# Fitting a minibinder to a xylose isomerase-like TIM barrel domain

How does a small protein cover greasy side chains and satisfy exposed backbone while accommodating the charges among them? That is the problem posed by this site on a xylose isomerase-like TIM barrel domain-containing protein. All structures and binding changes here come from a model's predictions, not from measurement.

Target sequence: MNSLRAARYPKCIATVCLSGTLPEKLEAAAAAGFDGIEIFENDLLNFDGSPARARQMAADLGLAIMLYQPFRDFEAMPRELFARNLARAERKFDVMAELGVETVLVCSNVQDIAIDDPARAADDLRQMAEAAAGRGLRLPYAVAGRHVGWP

Starting 90-residue binder: MYIIIKVFIFDDVSKEEIKDLYELAKKFKGGSLVVVDPDGSASFSVYNFPNGKKKLSPKEIKKAVDFDKELQELLKELGVNNVILIVQID

Predicted starting complex, target first:
Amino acid sequence: MNSLRAARYPKCIATVCLSGTLPEKLEAAAAAGFDGIEIFENDLLNFDGSPARARQMAADLGLAIMLYQPFRDFEAMPRELFARNLARAERKFDVMAELGVETVLVCSNVQDIAIDDPARAADDLRQMAEAAAGRGLRLPYAVAGRHVGWP
Amino acid sequence: MYIIIKVFIFDDVSKEEIKDLYELAKKFKGGSLVVVDPDGSASFSVYNFPNGKKKLSPKEIKKAVDFDKELQELLKELGVNNVILIVQID
């Protein structure tokens, strides 16, 4: 079996950069030969159907749903907002279960009222990750608006 | 046209191996973002190659294609399997 030669890593396209409805975006991604997609939440919210139907449509086109995004505005908020933010994360996880996607991109909080406290941010994210771990979910974290250029 | 390639690696990779990804991005003068999520996974994103223009020149397009080719080769050399590659075109 020549799986010893590494196959080309699957390549996905972000629906945020495509035009049209979610079904049209799925069809375009499949026609262009992509292996999977990253679903932009607004495309799902505007979709006339359930997340489970979107999952089936992608599967029918041979597309894996590899990533869901975005989850924003979670960490380092005033303490009174934490329970609400955790409940919001749990609802997002429910949508992910319907989509059959195990990975959500968490975007760093850039709201004006966010507290500039890295230790609090890390602790908040740890608690969200613990909630996600019970569901087998992965939460890569992107620092929004930050660009790490090479010197 | 701007091409962004986001790389997420969920296999265990050493800090030394992550440096190889940084060197690749530096060679192509792309912006990048390495994100270590709370469970210790690593991810790596490359920003667009543009200088603020809406369209990429033929030279910039070639750089993006060459970057993708070298990225695929590097990922094979690292022996990683749990990778998500996302293309975003603006």

Each mutant is built on the baseline, the best design so far. Mutations are always in the binder, and target residues are identified as such.

## 1. Would Tyr22Val/Ser32His/Val80Ile impair or aid recognition of the target?

Predicted recognition is impaired. In the baseline, Tyr22 lies against target Trp150, Val80 contacts target Tyr9, and Ser32 only grazes the surface. Valine may be too small to cover the tryptophan, but the mutant cannot be placed reliably, so the cause is uncertain.

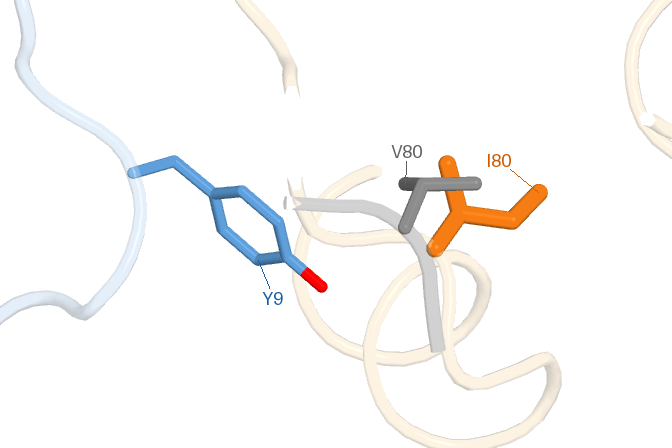
Val80Ile beside target Tyr9, with the old side chain gray, the new one orange and target residues blue. In every panel, a dashed line is a polar contact in that particular model; some don't hold up in repeat predictions, and the text doesn't count them.

## 2. What consequence does Phe10Tyr/Tyr22Arg/Asn82His have for binding?

Predicted binding becomes much weaker, with no dependable arrangement of the complex. Loop residue Phe10 rests on target Arg138 and Pro140, and Asn82 hydrogen-bonds to that arginine. An added hydroxyl may suit this patch poorly, while Tyr22Arg removes a ring from target Trp150.

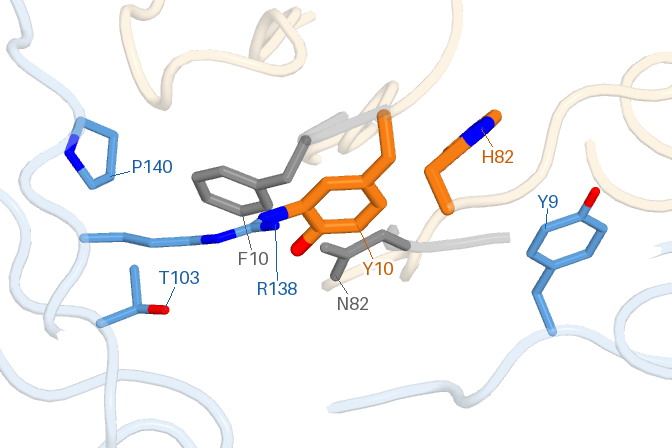
Phe10Tyr and Asn82His with target Tyr9, Thr103, Arg138 and Pro140.

## 3. Might Phe8Val/Ala25Asn/Phe44Val be expected to bind better or more poorly?

Far poorer binding is expected. Phe8, on the first strand, covers target Leu67, Leu105 and Pro140. Phe44 meets target Trp150, which Ala25 merely brushes. The new contacts are uncertain, but two valines probably cannot fill the space of two rings.

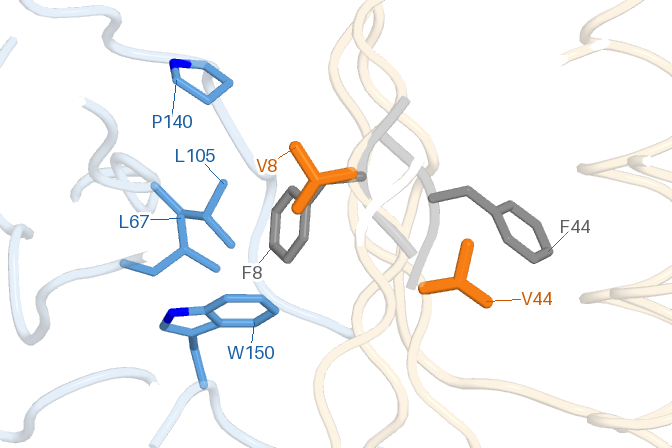
Phe8Val and Phe44Val with target Leu67, Leu105, Pro140 and Trp150.

## 4. What's the verdict on Phe10Tyr/Gly31Ser/Tyr47Trp?

Strongly unfavourable in the prediction, which finds no convincing fit. Gly31 has little contact with the target and Tyr47 nothing steady. Suspicion therefore falls again on tyrosine at position 10, although either companion could disturb the binder's fold.

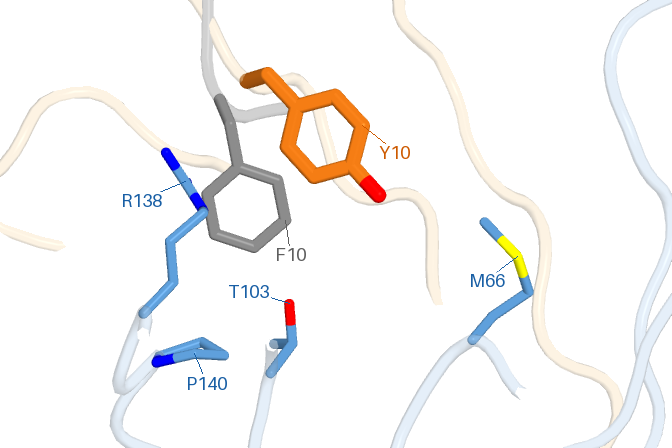
Phe10Tyr with target Met66, Thr103, Arg138 and Pro140.

## 5. How does Pro38Met/Leu85Phe/Val87Lys compare with the baseline in affinity?

Its predicted affinity falls far short, and its placement is unreliable. Leu85 and Val87, on the fourth strand, pair with the backbone of target Cys12, and Val87 also with target Ala14. Lysine plausibly brings an unwelcome charge to where Val87 meets target Phe34. Pro38Met also alters a loop touching target Ala129.

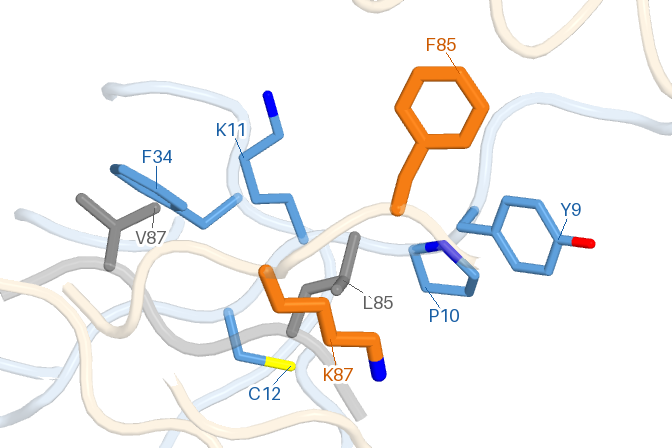
Val87Lys and Leu85Phe, laid onto the earlier design's pose, with target Tyr9, Pro10, Lys11, Cys12 and Phe34.

## 6. Is this binder improved by Phe8Glu/Leu85Ser/Gln88Met?

It appears not; predicted binding worsens greatly, and no clear pose emerges. Glutamate would put a charge on Phe8's nonpolar patch, and serine would offer target Lys11 less surface than leucine does. Methionine's effect beside target Ala14, Val16 and Cys17 cannot be separated from these.

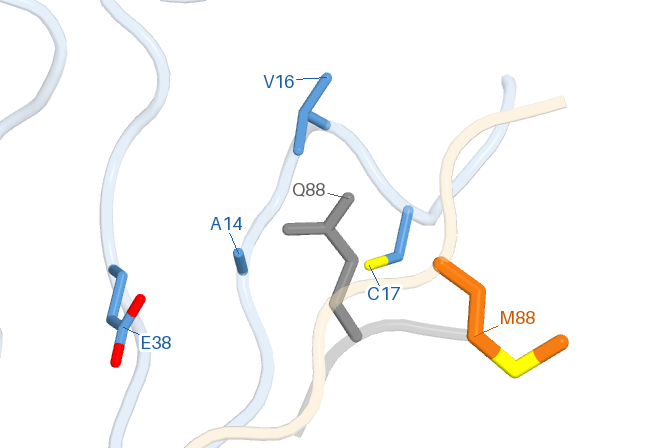
Gln88Met with target Ala14, Val16, Cys17 and Glu38.

## 7. Would Lys76Tyr/Asn82Glu/Ile86Ser impair or aid recognition?

Predicted recognition improves, and this mutant becomes the baseline. On the second helix, position 76 leaves target Ala6 to lie against target Arg8, with a backbone hydrogen bond to target Tyr9. Glu82 turns a hydrogen bond to target Arg138 into a salt bridge.

Ser86 gives up isoleucine's packing against target Cys12, Ala14, Glu38 and Leu67, but hydrogen-bonds to Glu38, plausibly suiting that carboxylate better. The binder also shifts, bringing Phe8 onto target Ala142 and Phe10 onto target Thr103. No single mutation can take the credit.

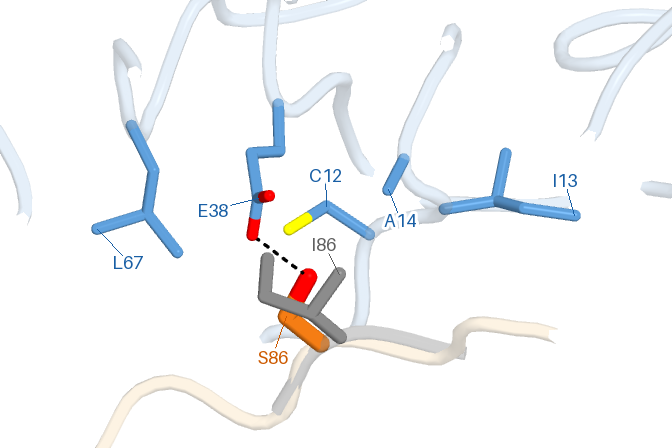
Ile86Ser with target Cys12, Ile13, Ala14, Glu38 and Leu67.

## 8. What does Val35Thr/Tyr47Ile/Phe67Leu do to binding?

Predicted binding becomes stronger, and these mutations are carried forward too. Position 47, on the third strand, trades a hydrogen bond to the backbone of target Gly145 for nonpolar contact with target Trp150. Thr35 loosens valine's hold on target Tyr141 and Val143, and position 67 has no steady contact before or after.

Elsewhere, Lys55 gains hydrogen bonds to the backbone of target Val16 and Leu18, so part of the benefit may be indirect.

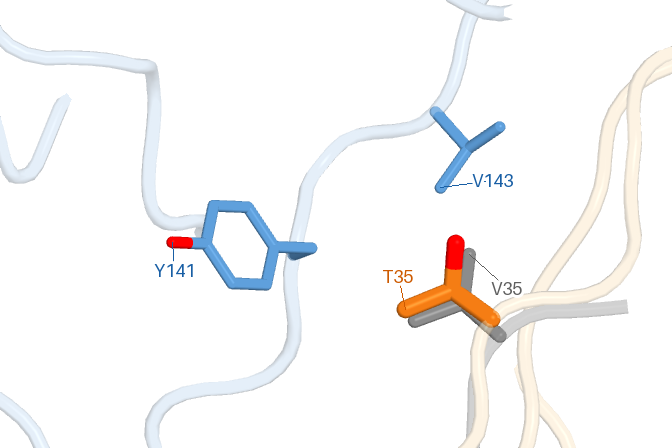
Val35Thr with target Tyr141 and Val143.

## 9. Should Tyr2Phe/Phe8Met/Thr35Ile bind better or more poorly?

It is predicted to bind much more poorly. Position 2 loses target Trp150, and position 35 loses its faint contacts. Met8 keeps only Pro140 of the target residues under Phe8, suggesting that a flexible chain covers this patch less well than a flat ring.

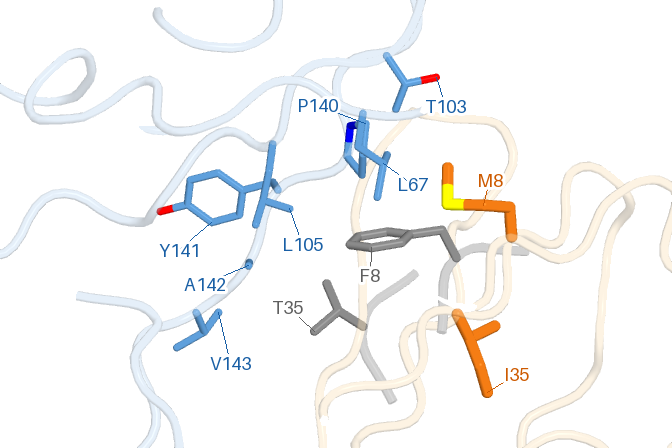
Phe8Met and Thr35Ile with target Leu67, Thr103, Leu105, Pro140, Tyr141, Ala142 and Val143.

## 10. What's the verdict on Val83Met/Val87Phe/Gln88Val?

Unfavourable, with far weaker predicted binding. Met83 retains target Tyr9, and Phe87 keeps the strand pairing but swaps target Ile13 for Lys11. Val88 cannot make glutamine's hydrogen bond to target Gln69 and only skims target Ala14 and Val16. In the shifted complex, Lys55 also loses its hydrogen bonds.

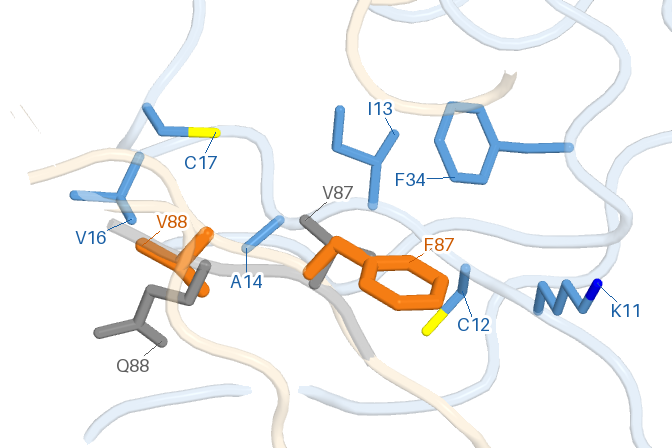
Val87Phe and Gln88Val with target Lys11, Cys12, Ile13, Ala14, Val16, Cys17 and Phe34.

## 11. How does Lys54Ser/Lys62Asp/Leu85Gln compare with the baseline?

It falls well short in predicted affinity. The two lysines had only glancing contacts, and Gln85 preserves leucine's backbone pairing and contact with target Lys11, so local changes explain little. The binder does move, separating Ile4 from target Ala144 and Lys55 from target Leu18.

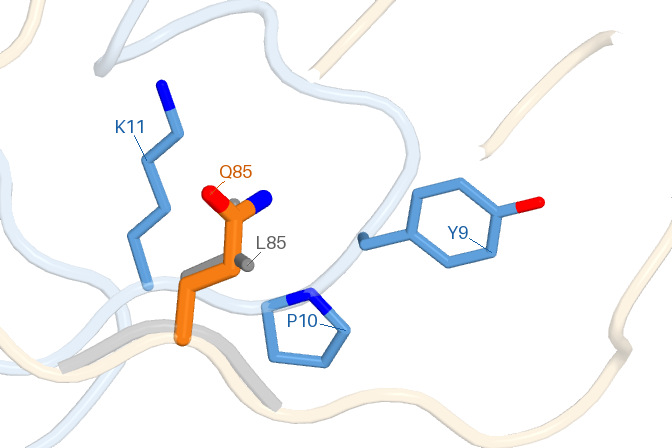
Leu85Gln with target Tyr9, Pro10 and Lys11.

## 12. Is the binder improved by Lys6Gln/Phe10Gln/Phe44Leu?

Apparently not; predicted binding is far worse, without a trustworthy pose. Neutral glutamine cannot reproduce Lys6's salt bridge to target Glu38, nor is it likely to match Phe10's cover of target Thr103, Arg138 and Pro140. Phe44 only grazes target Val143 in this baseline.

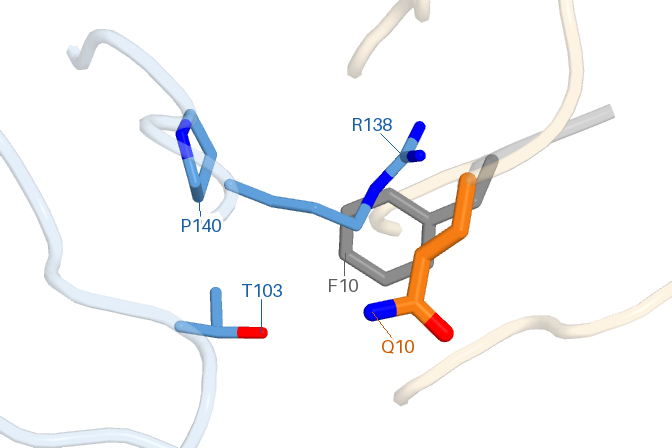
Phe10Gln with target Thr103, Arg138 and Pro140.

## 13. Would Lys62Asp/Ala64Gly/Asp90Glu impair or aid recognition?

Predicted recognition is probably impaired. All three original residues barely reach the target. Asp62 gains a salt bridge to target Lys11 and contact with target Phe34, but the binder shifts and loses Ile4's packing and Lys55's hydrogen bonds. Glycine may also loosen the second helix.

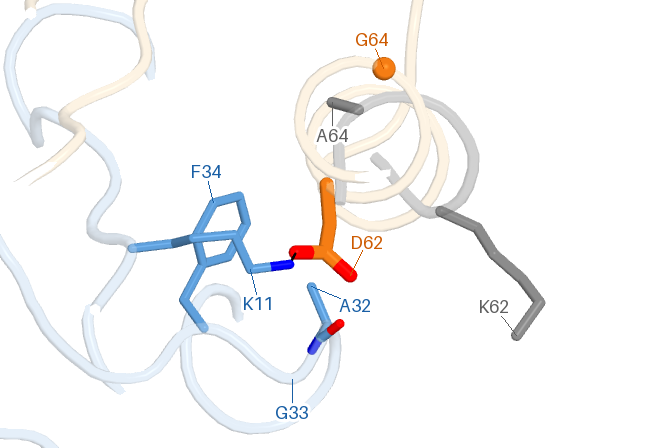
Lys62Asp and Ala64Gly, with the old binder laid onto the new pose, near target Lys11, Ala32, Gly33 and Phe34.

## 14. What consequence does Phe8Leu/Ser43Ala/Leu85Val have?

Predicted binding becomes weaker. Leu8 hardly reaches the patch that phenylalanine covers, suggesting that greasiness alone is insufficient. Val85 gains target Tyr9 but loses a backbone hydrogen bond to target Pro10, and position 43 remains marginal.

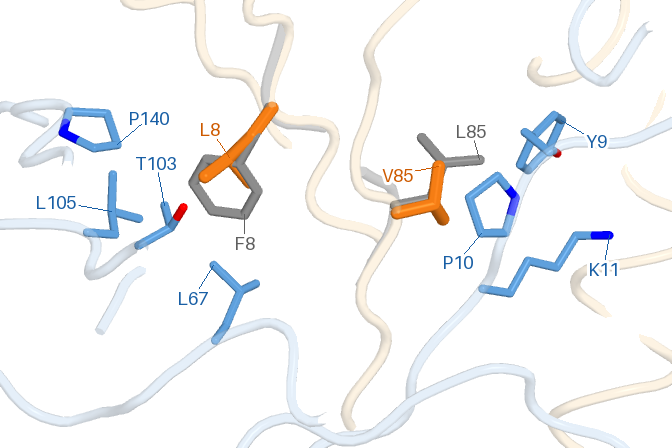
Leu85Val and Phe8Leu with target Tyr9, Pro10, Lys11, Leu67, Thr103, Leu105 and Pro140.

## 15. Might Ile4Leu/Phe44Glu/Glu82Asp bind better or more poorly?

Much poorer binding is expected. Leu4 loses target Ala144, and Glu44 places a charge against nonpolar target Val148. Asp82 keeps the salt bridge to target Arg138, so that pairing does not by itself secure the fit. Lys55 again loses its hydrogen bonds as the binder moves.

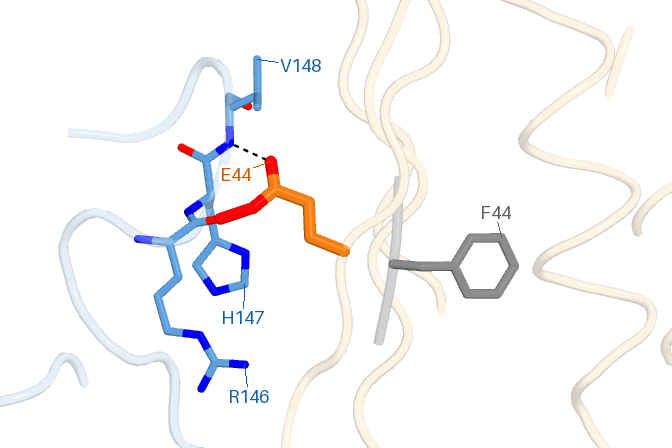
Phe44Glu, with the old binder laid onto the new pose, near target Arg146, His147 and Val148.

## 16. What's the verdict on Lys6Tyr/Phe10Leu/Gln72Leu?

Very unfavourable in the prediction, with no reliable placement. Tyrosine lacks the charge that pairs with target Glu38, Leu10 lacks phenylalanine's broad face, and Leu72 cannot make glutamine's hydrogen bond to the backbone of target Tyr9. Any of these could contribute.

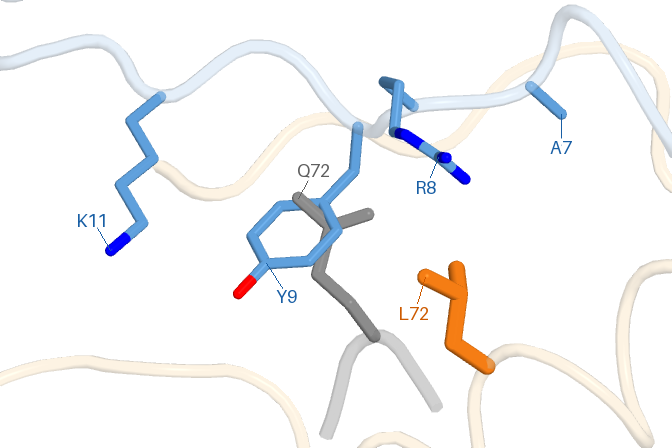
Gln72Leu with target Ala7, Arg8, Tyr9 and Lys11.

## What does this target want from a binder?

The best design is mutant 8, carrying Val35Thr/Tyr47Ile/Phe67Leu/Lys76Tyr/Asn82Glu/Ile86Ser. It is predicted to bind far better than the starting design, with a confidently modelled interface.

Final sequence: MYIIIKVFIFDDVSKEEIKDLYELAKKFKGGSLVTVDPDGSASFSVINFPNGKKKLSPKEIKKAVDLDKELQELLYELGVNEVILSVQID

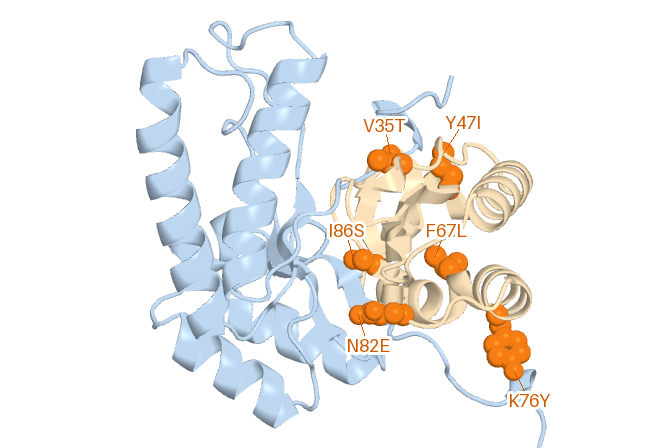
The whole final complex, with the target pale blue, the binder pale orange and side chains that differ from the start as orange spheres.

Because mutations came in threes, individual preferences remain inferences. The predictions favor a binder strand pairing through Leu85 and Val87 with target Pro10, Cys12 and Ala14. They also favor phenylalanine at binder positions 8 and 10, over the patch around target Pro140; every mutant replacing either fares worse. Ile4 on target Ala144, and Tyr2 and Ile47 on target Trp150, extend the packing.

Polar target groups appear to want matched partners: binder Lys6 and Ser86 for Glu38, binder Glu82 for Arg138, binder Asp68 for Lys11, and binder Gln88 for Gln69. Binder Gln72 and Tyr76 hold the region around target Tyr9, while binder Lys55 bonds to the backbone of target Val16 and Leu18.

The predictions argue against shrinking the two phenylalanines, putting charges on nonpolar patches, and gaining a local contact at the price of shifting the binder off its other anchors.